Substitutions in a minibinder designed against a SnoaL-like domain-containing protein

The starting design was a 64-residue helical minibinder, modelled against a SnoaL-like domain-containing protein from Actinomycetes. All structures and binding outcomes described here were computed, not measured.

Target sequence: MTDSALLASLLERVQLLEDKAAIHEVLTAYGPAVDAGDAEAVGELWAEDAVYDVDIRLMEGRDAIMKMVRTRPHQDYIEEGCGHLLDPVHIRVDGDTAVATCHSLLLRRNADSDSFRVWRVSANRFELARIDGSWKIVRRTSRLLDGSTAARDLLASARR

Starting design: MRRRSPDDPEDQRLAAKYKAELEAIFEVYPPEELEFAREVYEESLADPNATASDFQKALSTILL

Folding the sequences together gives this model.
């Protein structure tokens, strides 16, 4: 292997590691941003024309996602106490696009006690793209893990 | 795998729990704040095959 070919190979390997790290930062930022009630920080994670597809609700565009965070019910539940958590993501990068899968948990504080309950557990598939040098979420598909094949197939899709 | 049907008494108990929670939330906020959740709730009420999971999904859309 020539020195030039070796350098090219090393640069590809470093790029892959850097891409996975950057994608991990984007995905793990969602919970803190939304739990802070910070619609603008949430919006920065998404492409302008991104889609957030959650079971039966489809939000088209960054602005729709930011508007959802700004609604009074959403803000009130955040003020009552909640945690939007992702487990560790499985990431596959293919050049300037990527796919990631994980679980998400929504924890809500119980008004009548000092405990939290798990409000839902969902399967997630993220599609990401490098846009102007930054990784952005292009599509997030979330399905309730209620035993249905739809949610299970979503998690299995990381292998394809 | 779905394990419950709308005829299962345990599913009916869980569905009633989610329906009650949704209706309590609907009492607090004007319709325009919860249009999507209300629409899904009404569709699920009209569907004889709806299960507790369908009402849980409607509830879940309120906090994303």

The binder met the target mainly through its third helix and the two leucines that follow it. Binder L63 lay among target H74, Y77, C82, H84, L106, R108 and W119, while the backbone of the terminal L64 hydrogen-bonded to target Y30, H74 and H84. The third helix ran past target D55, R57, W119, R120, L144 and D146. The second helix covered target I56, R57, R72 and P73, binder Y29 reached target D76, and E21 of the first helix paired with target R108 and R117.

Each variant was made from the running best, initially the starting design, and compared with it. Substitutions always refer to the binder.

Variant 1. K17->R exchanged one positive side chain for another at a first-helix position that had no persistent contact with the target. Predicted binding was essentially unchanged. The arginine found no partner either, and the substitution was not kept.

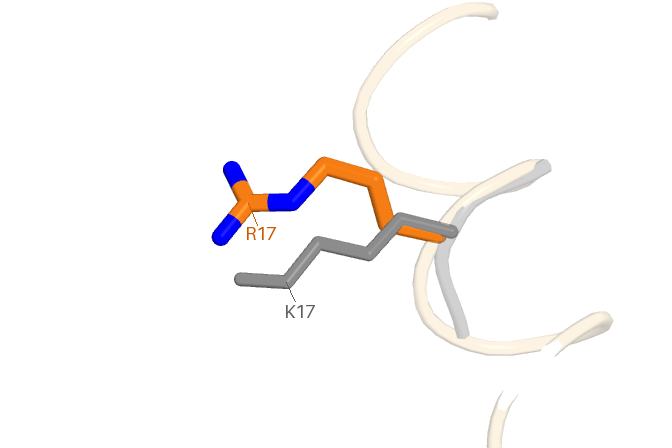
K17->R, with no target residue near enough to draw; close-ups show the old side chain in gray, the new one in orange and target residues in blue. Here and below, any dashes link polar atoms that lie close in one sampled model; the description keeps to bonds found in a majority of the models.

Variant 2. K19->R/A46->N altered one residue in the first helix and one in the second, neither in steady contact with the target. The variant was a better predicted binder and became the running best. Both new residues also stayed off the interface, and some contacts disappeared, including the salt bridge from binder E21 to target R108 and the contact of binder I25 with target Y77. The contacts did not explain the gain, and neither substitution could be credited individually.

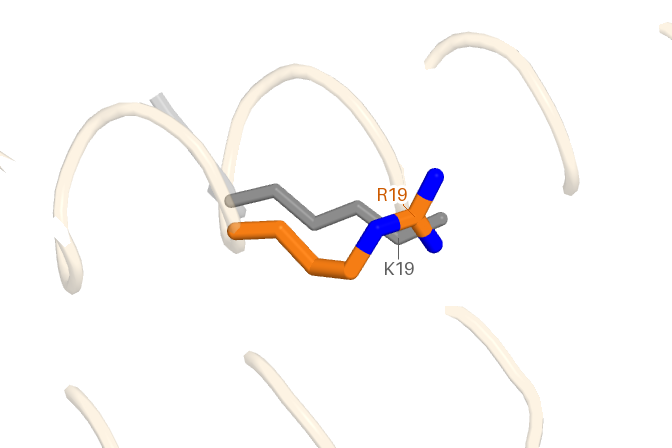
The site of K19->R, with no target residue close enough to appear.

Variant 3. L59->M replaced a third-helix leucine that rested against target W119. Predicted binding was weaker, and the leucine stayed. The methionine still touched W119, and the backbones of binder S60 and L63 even gained hydrogen bonds to target R120. Leucine may fit the tryptophan more closely than a flexible, unbranched chain does, and it also favors helix slightly more.

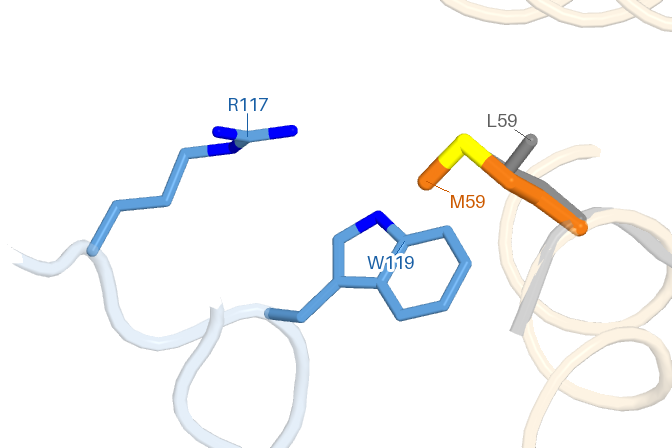
L59->M beside target R117 and W119.

Variant 4. E21->D/K57->L shortened the first-helix glutamate that paired with target R117 and replaced a third-helix lysine that lay against target D55 and L144 and paired with D146. The combination was predicted to impair binding severely and was discarded. Binder D21 had no stable partner, probably because it was too short. Binder L57 kept the contacts with D55 and L144 and added target I56, but had no charge to offer D146. Losing both salt bridges was a likely cause, although their shares could not be separated.

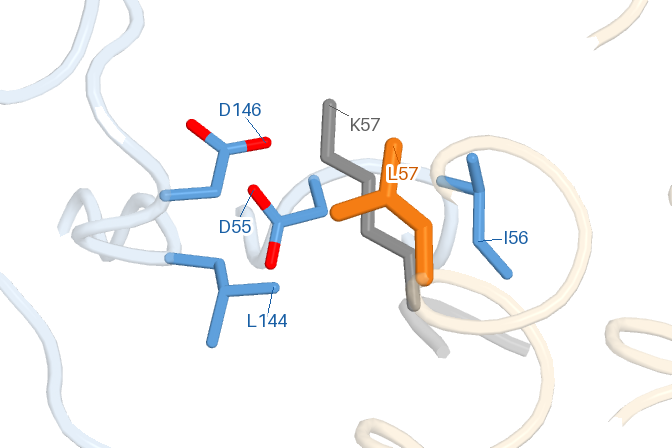
K57->L with target D55, I56, L144 and D146.

Variant 5. F36->M changed a second-helix phenylalanine that leaned on target R57. The variant was about as good a predicted binder as the running best and was not adopted. The methionine touched target R57 and M59. Binder E39 gained a salt bridge to R57, while binder E21 lost its bridge to target R117 and binder T61 its backbone hydrogen bond to R57. These shifts may have offset one another, and an aromatic ring appeared dispensable here.

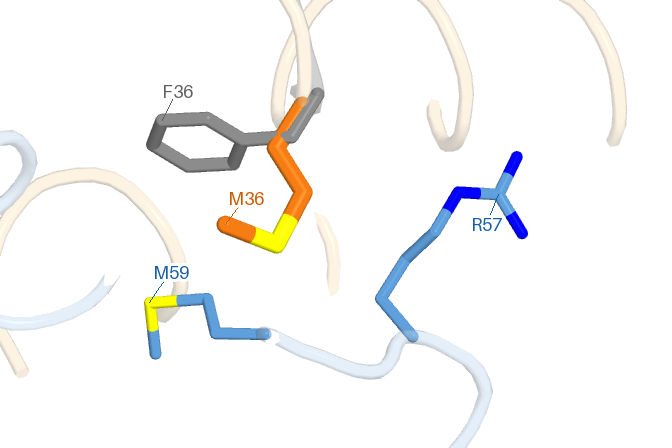
F36->M next to target R57 and M59.

Variant 6. L63->F enlarged the leucine just beyond the third helix, which sat in a pocket formed by target H74, Y77, C82, H84 and L106. The result was a poorer predicted binder, so the running best stood. The phenylalanine kept those neighbors, also reached target I78, R108 and W119, and made a backbone hydrogen bond to R120. Farther away, binder E21 lost its salt bridge to target R117 and binder S53 fitted less closely against target D146. The rigid ring may have been accommodated only by shifting the rest of the binder.

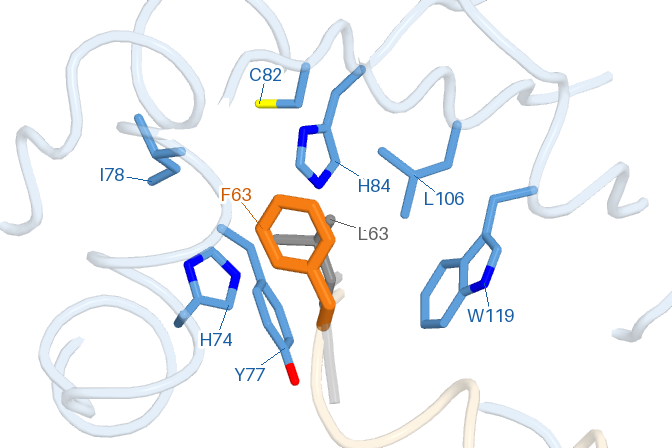
L63->F among target H74, Y77, I78, C82, H84, L106 and W119.

Variant 7. E21->R/L63->Q reversed the charge of the residue paired with target R117 and put a polar amide in place of the pocket leucine. Predicted binding was far weaker, and the variant was dropped. The binder could no longer be placed reliably, so no new contacts could be assigned. Repulsion between arginines and burial of a polar group were both plausible causes.

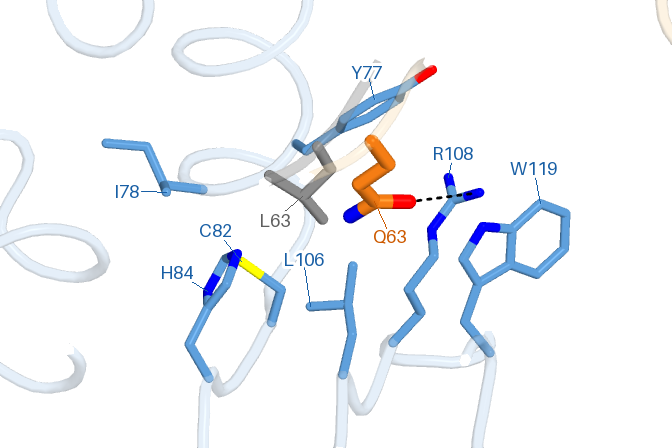
L63->Q with target Y77, I78, C82, H84, L106, R108 and W119.

Variant 8. L59->I swapped the leucine against target W119 for its isomer. This was predicted to impair binding and was not carried forward. The isoleucine still met W119, and binder L64 gained a contact with target M59. Isoleucine branches next to the backbone, which changes its shape and suits a helix less well. Together with the methionine result, this suggested that hydrophobicity alone was insufficient at this position.

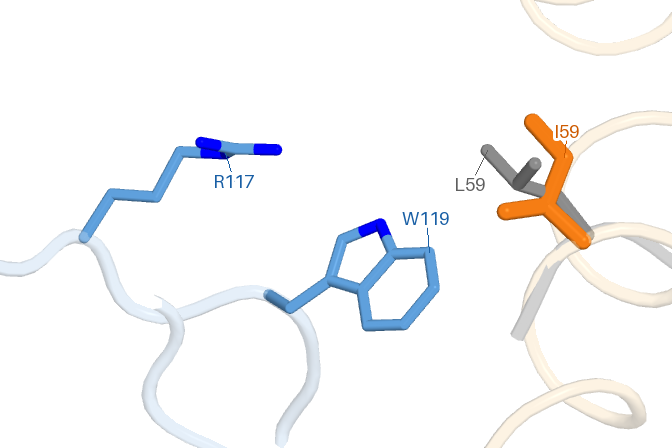
L59->I alongside target R117 and W119.

Variant 9. K57->H changed only the lysine that contacted target D55 and L144 and formed a salt bridge with D146. Predicted binding weakened, and the lysine was retained. The histidine touched target D55, I56 and L144 but made no salt bridge, and binder S53 lost its hold on D146, including the hydrogen bond. Like leucine, histidine is shorter than lysine, and it is mostly neutral. Both results pointed to a need for a long, positive side chain near these two aspartates.

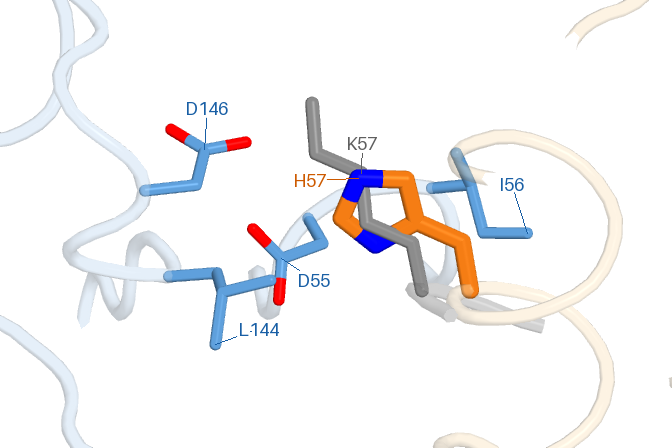
K57->H with target D55, I56, L144 and D146.

Variant 10. F36->Y added a hydroxyl to the ring lying against target R57. Predicted binding stayed about level, and the running best was unchanged. The tyrosine preserved that contact and hydrogen-bonded to the backbone of target L58. Such a bond may do little more than replace one to water, and the position again appeared tolerant.

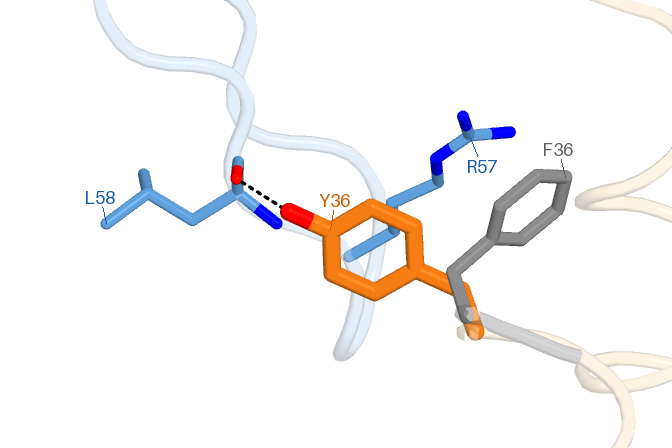
F36->Y near target R57 and L58.

Variant 11. Y29->N/L63->P replaced the pocket leucine and a loop tyrosine that lay along target R72, P73 and D76 and hydrogen-bonded to D76. The variant was a much poorer predicted binder and was set aside. No dependable bound arrangement emerged. Asparagine would cover less surface than tyrosine, and proline would fill less of the pocket while constraining the backbone beside L64. Either could have contributed.

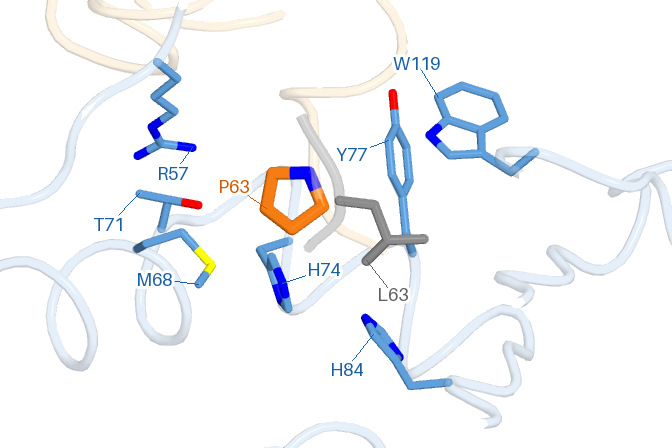
L63->P, with the variant overlaid on the earlier design's pose, among target R57, M68, T71, H74, Y77, H84 and W119.

Variant 12. L63->Q was made alone, replacing the leucine enclosed by target H74, Y77, C82, H84 and L106. It was predicted to impair binding and was not kept. The glutamine remained in the pocket but no longer touched C82, and binder L64 lost its backbone hydrogen bond to target H74. Across the substitutions tried, the pocket seemed to prefer a nonpolar side chain of leucine's size and shape. The loss was smaller than in variant 7, implying that E21->R had added to the damage there.

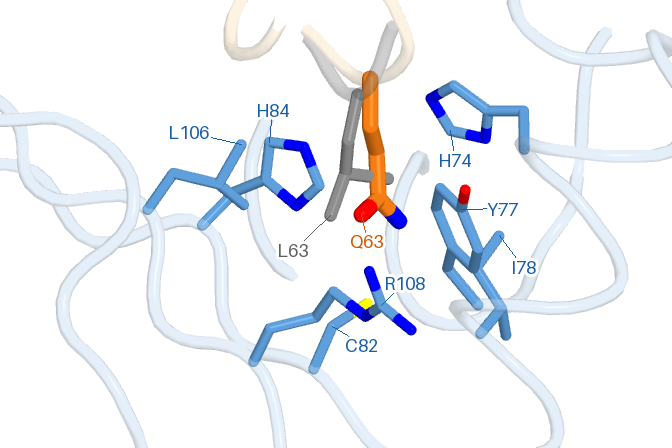
L63->Q amid target H74, Y77, I78, C82, H84, L106 and R108.

Variant 13. R3->I replaced a charged residue in the N-terminal loop that had no lasting contact with the target. Predicted binding did not change appreciably, and the arginine stayed. The isoleucine was equally unengaged, consistent with this position contributing little to the interface.

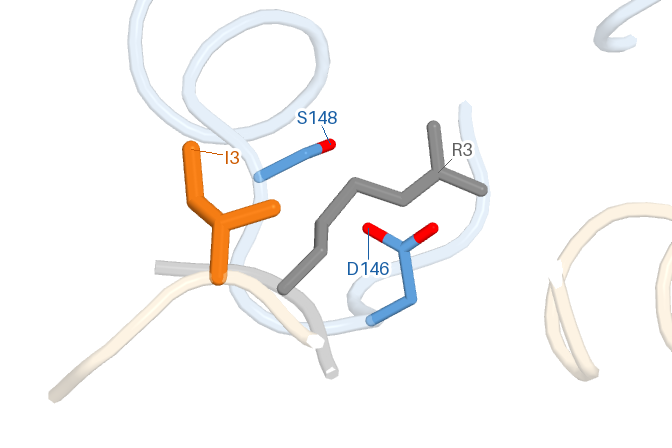
R3->I with target D146 and S148.

Variant 14. Y29->W/L64->F enlarged two interface residues. The tyrosine had contacted target R72, P73 and D76, while the terminal leucine had touched target V54 and M68 and hydrogen-bonded through its backbone to Y30, H74 and H84. Predicted binding was much weaker, and the pair was discarded. The binder's position became too uncertain to assign contacts. Tryptophan lacks the hydroxyl that probably engaged D76, and phenylalanine might have crowded the terminal backbone away from its partners, but neither substitution was tested alone.

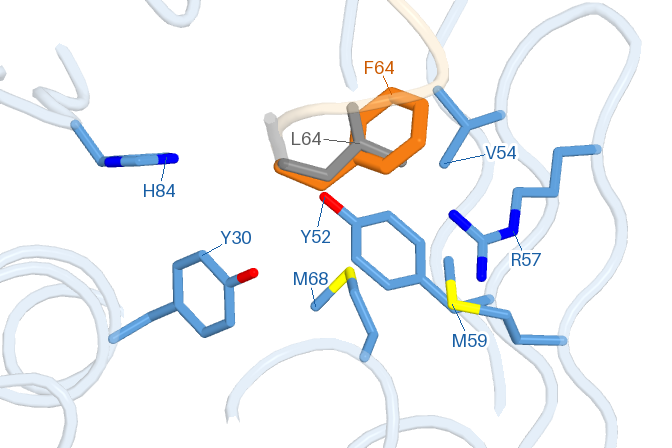
L64->F with target Y30, Y52, V54, R57, M59, M68 and H84.

Variant 15. S60->D placed a negative charge at a third-helix serine that touched and hydrogen-bonded to target R120. This single substitution gave a far poorer predicted binder and was rejected. The aspartate formed a salt bridge and a backbone hydrogen bond with R120, but it also lay close to target D55. Repulsion between the two carboxylates, perhaps with the cost of burying a charge, apparently outweighed the new pairing.

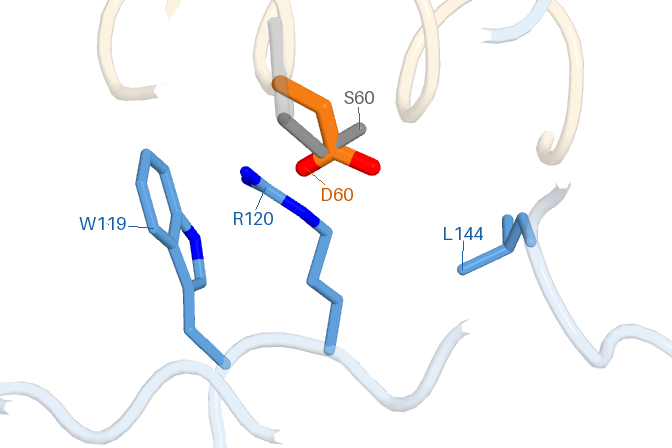
S60->D beside target W119, R120 and L144.

Variant 16. Q56->G removed the third-helix side chain that lay against target L144. It was predicted to impair binding greatly, and the glutamine was retained. The glycine made no steady contact, binder S53 lost its interactions with target D146, and binder E21 lost its salt bridge to target R117. New contacts with target I56, T71 and P73 suggested that the binder had shifted. Glycine probably both left a gap and loosened the helix that carries much of the interface.

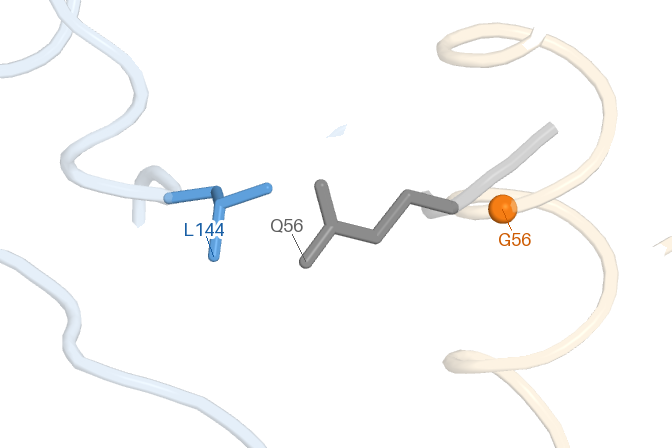
Q56->G next to target L144.

Variant 17. V40->Y put an aromatic ring in place of a second-helix valine that touched target I56. Predicted binding was stronger, and the variant became the running best. The tyrosine had the same single partner, so the contacts alone did not account for the gain. Its ring may have covered more of the isoleucine, and removing a beta-branched residue may have steadied the helix.

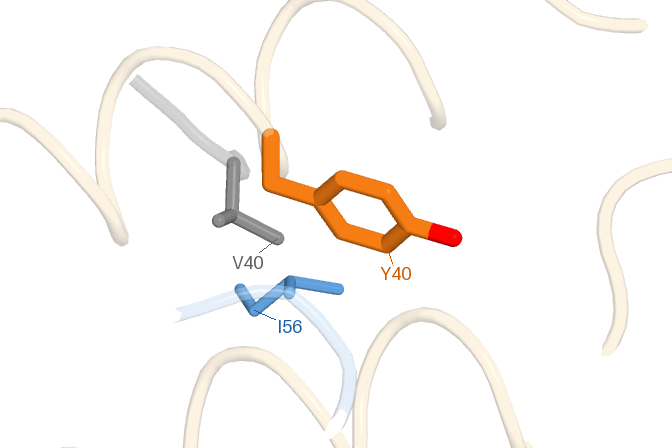
V40->Y against target I56.

The best design overall carried K19->R/V40->Y/A46->N. It was a far better predicted binder than the starting design, and its interface was modelled with confidence.

Final design: MRRRSPDDPEDQRLAAKYRAELEAIFEVYPPEELEFAREYYEESLNDPNATASDFQKALSTILL

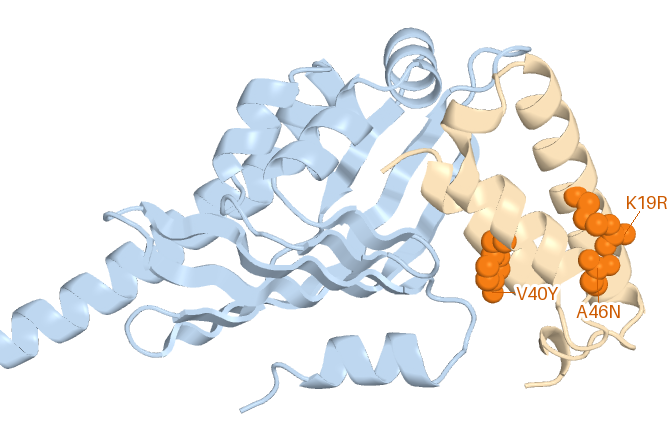
The final complex, with the target in pale blue, the binder in pale orange and side chains that differ from the start as orange spheres.

The predictions favor a binder that fills the pocket formed by target H74, Y77, C82, H84 and L106 with leucine at position 63, in preference to a bulkier or polar residue. Binder L64 anchors the chain end through backbone hydrogen bonds to target Y30, H74 and H84, and binder Y29 links to target D76. Both are worth preserving, although they were changed only in pairs with other substitutions.

Along the third helix, the predictions favor glutamine over glycine at 56 against target L144, lysine at 57 to pair with target D146, leucine at 59 against target W119, and a small, neutral serine at 60 beside target R120. Elsewhere they favor tyrosine over valine at 40 against target I56 and, less certainly, glutamate at 21 opposite target R117. Position 36 tolerates phenylalanine, methionine or tyrosine. The changes to avoid are an acid near target D55, loss of the positive charge beside target D146 and glycine within the third helix. Extra contacts alone are a poor guide, since several variants gained them and were still poorer predicted binders.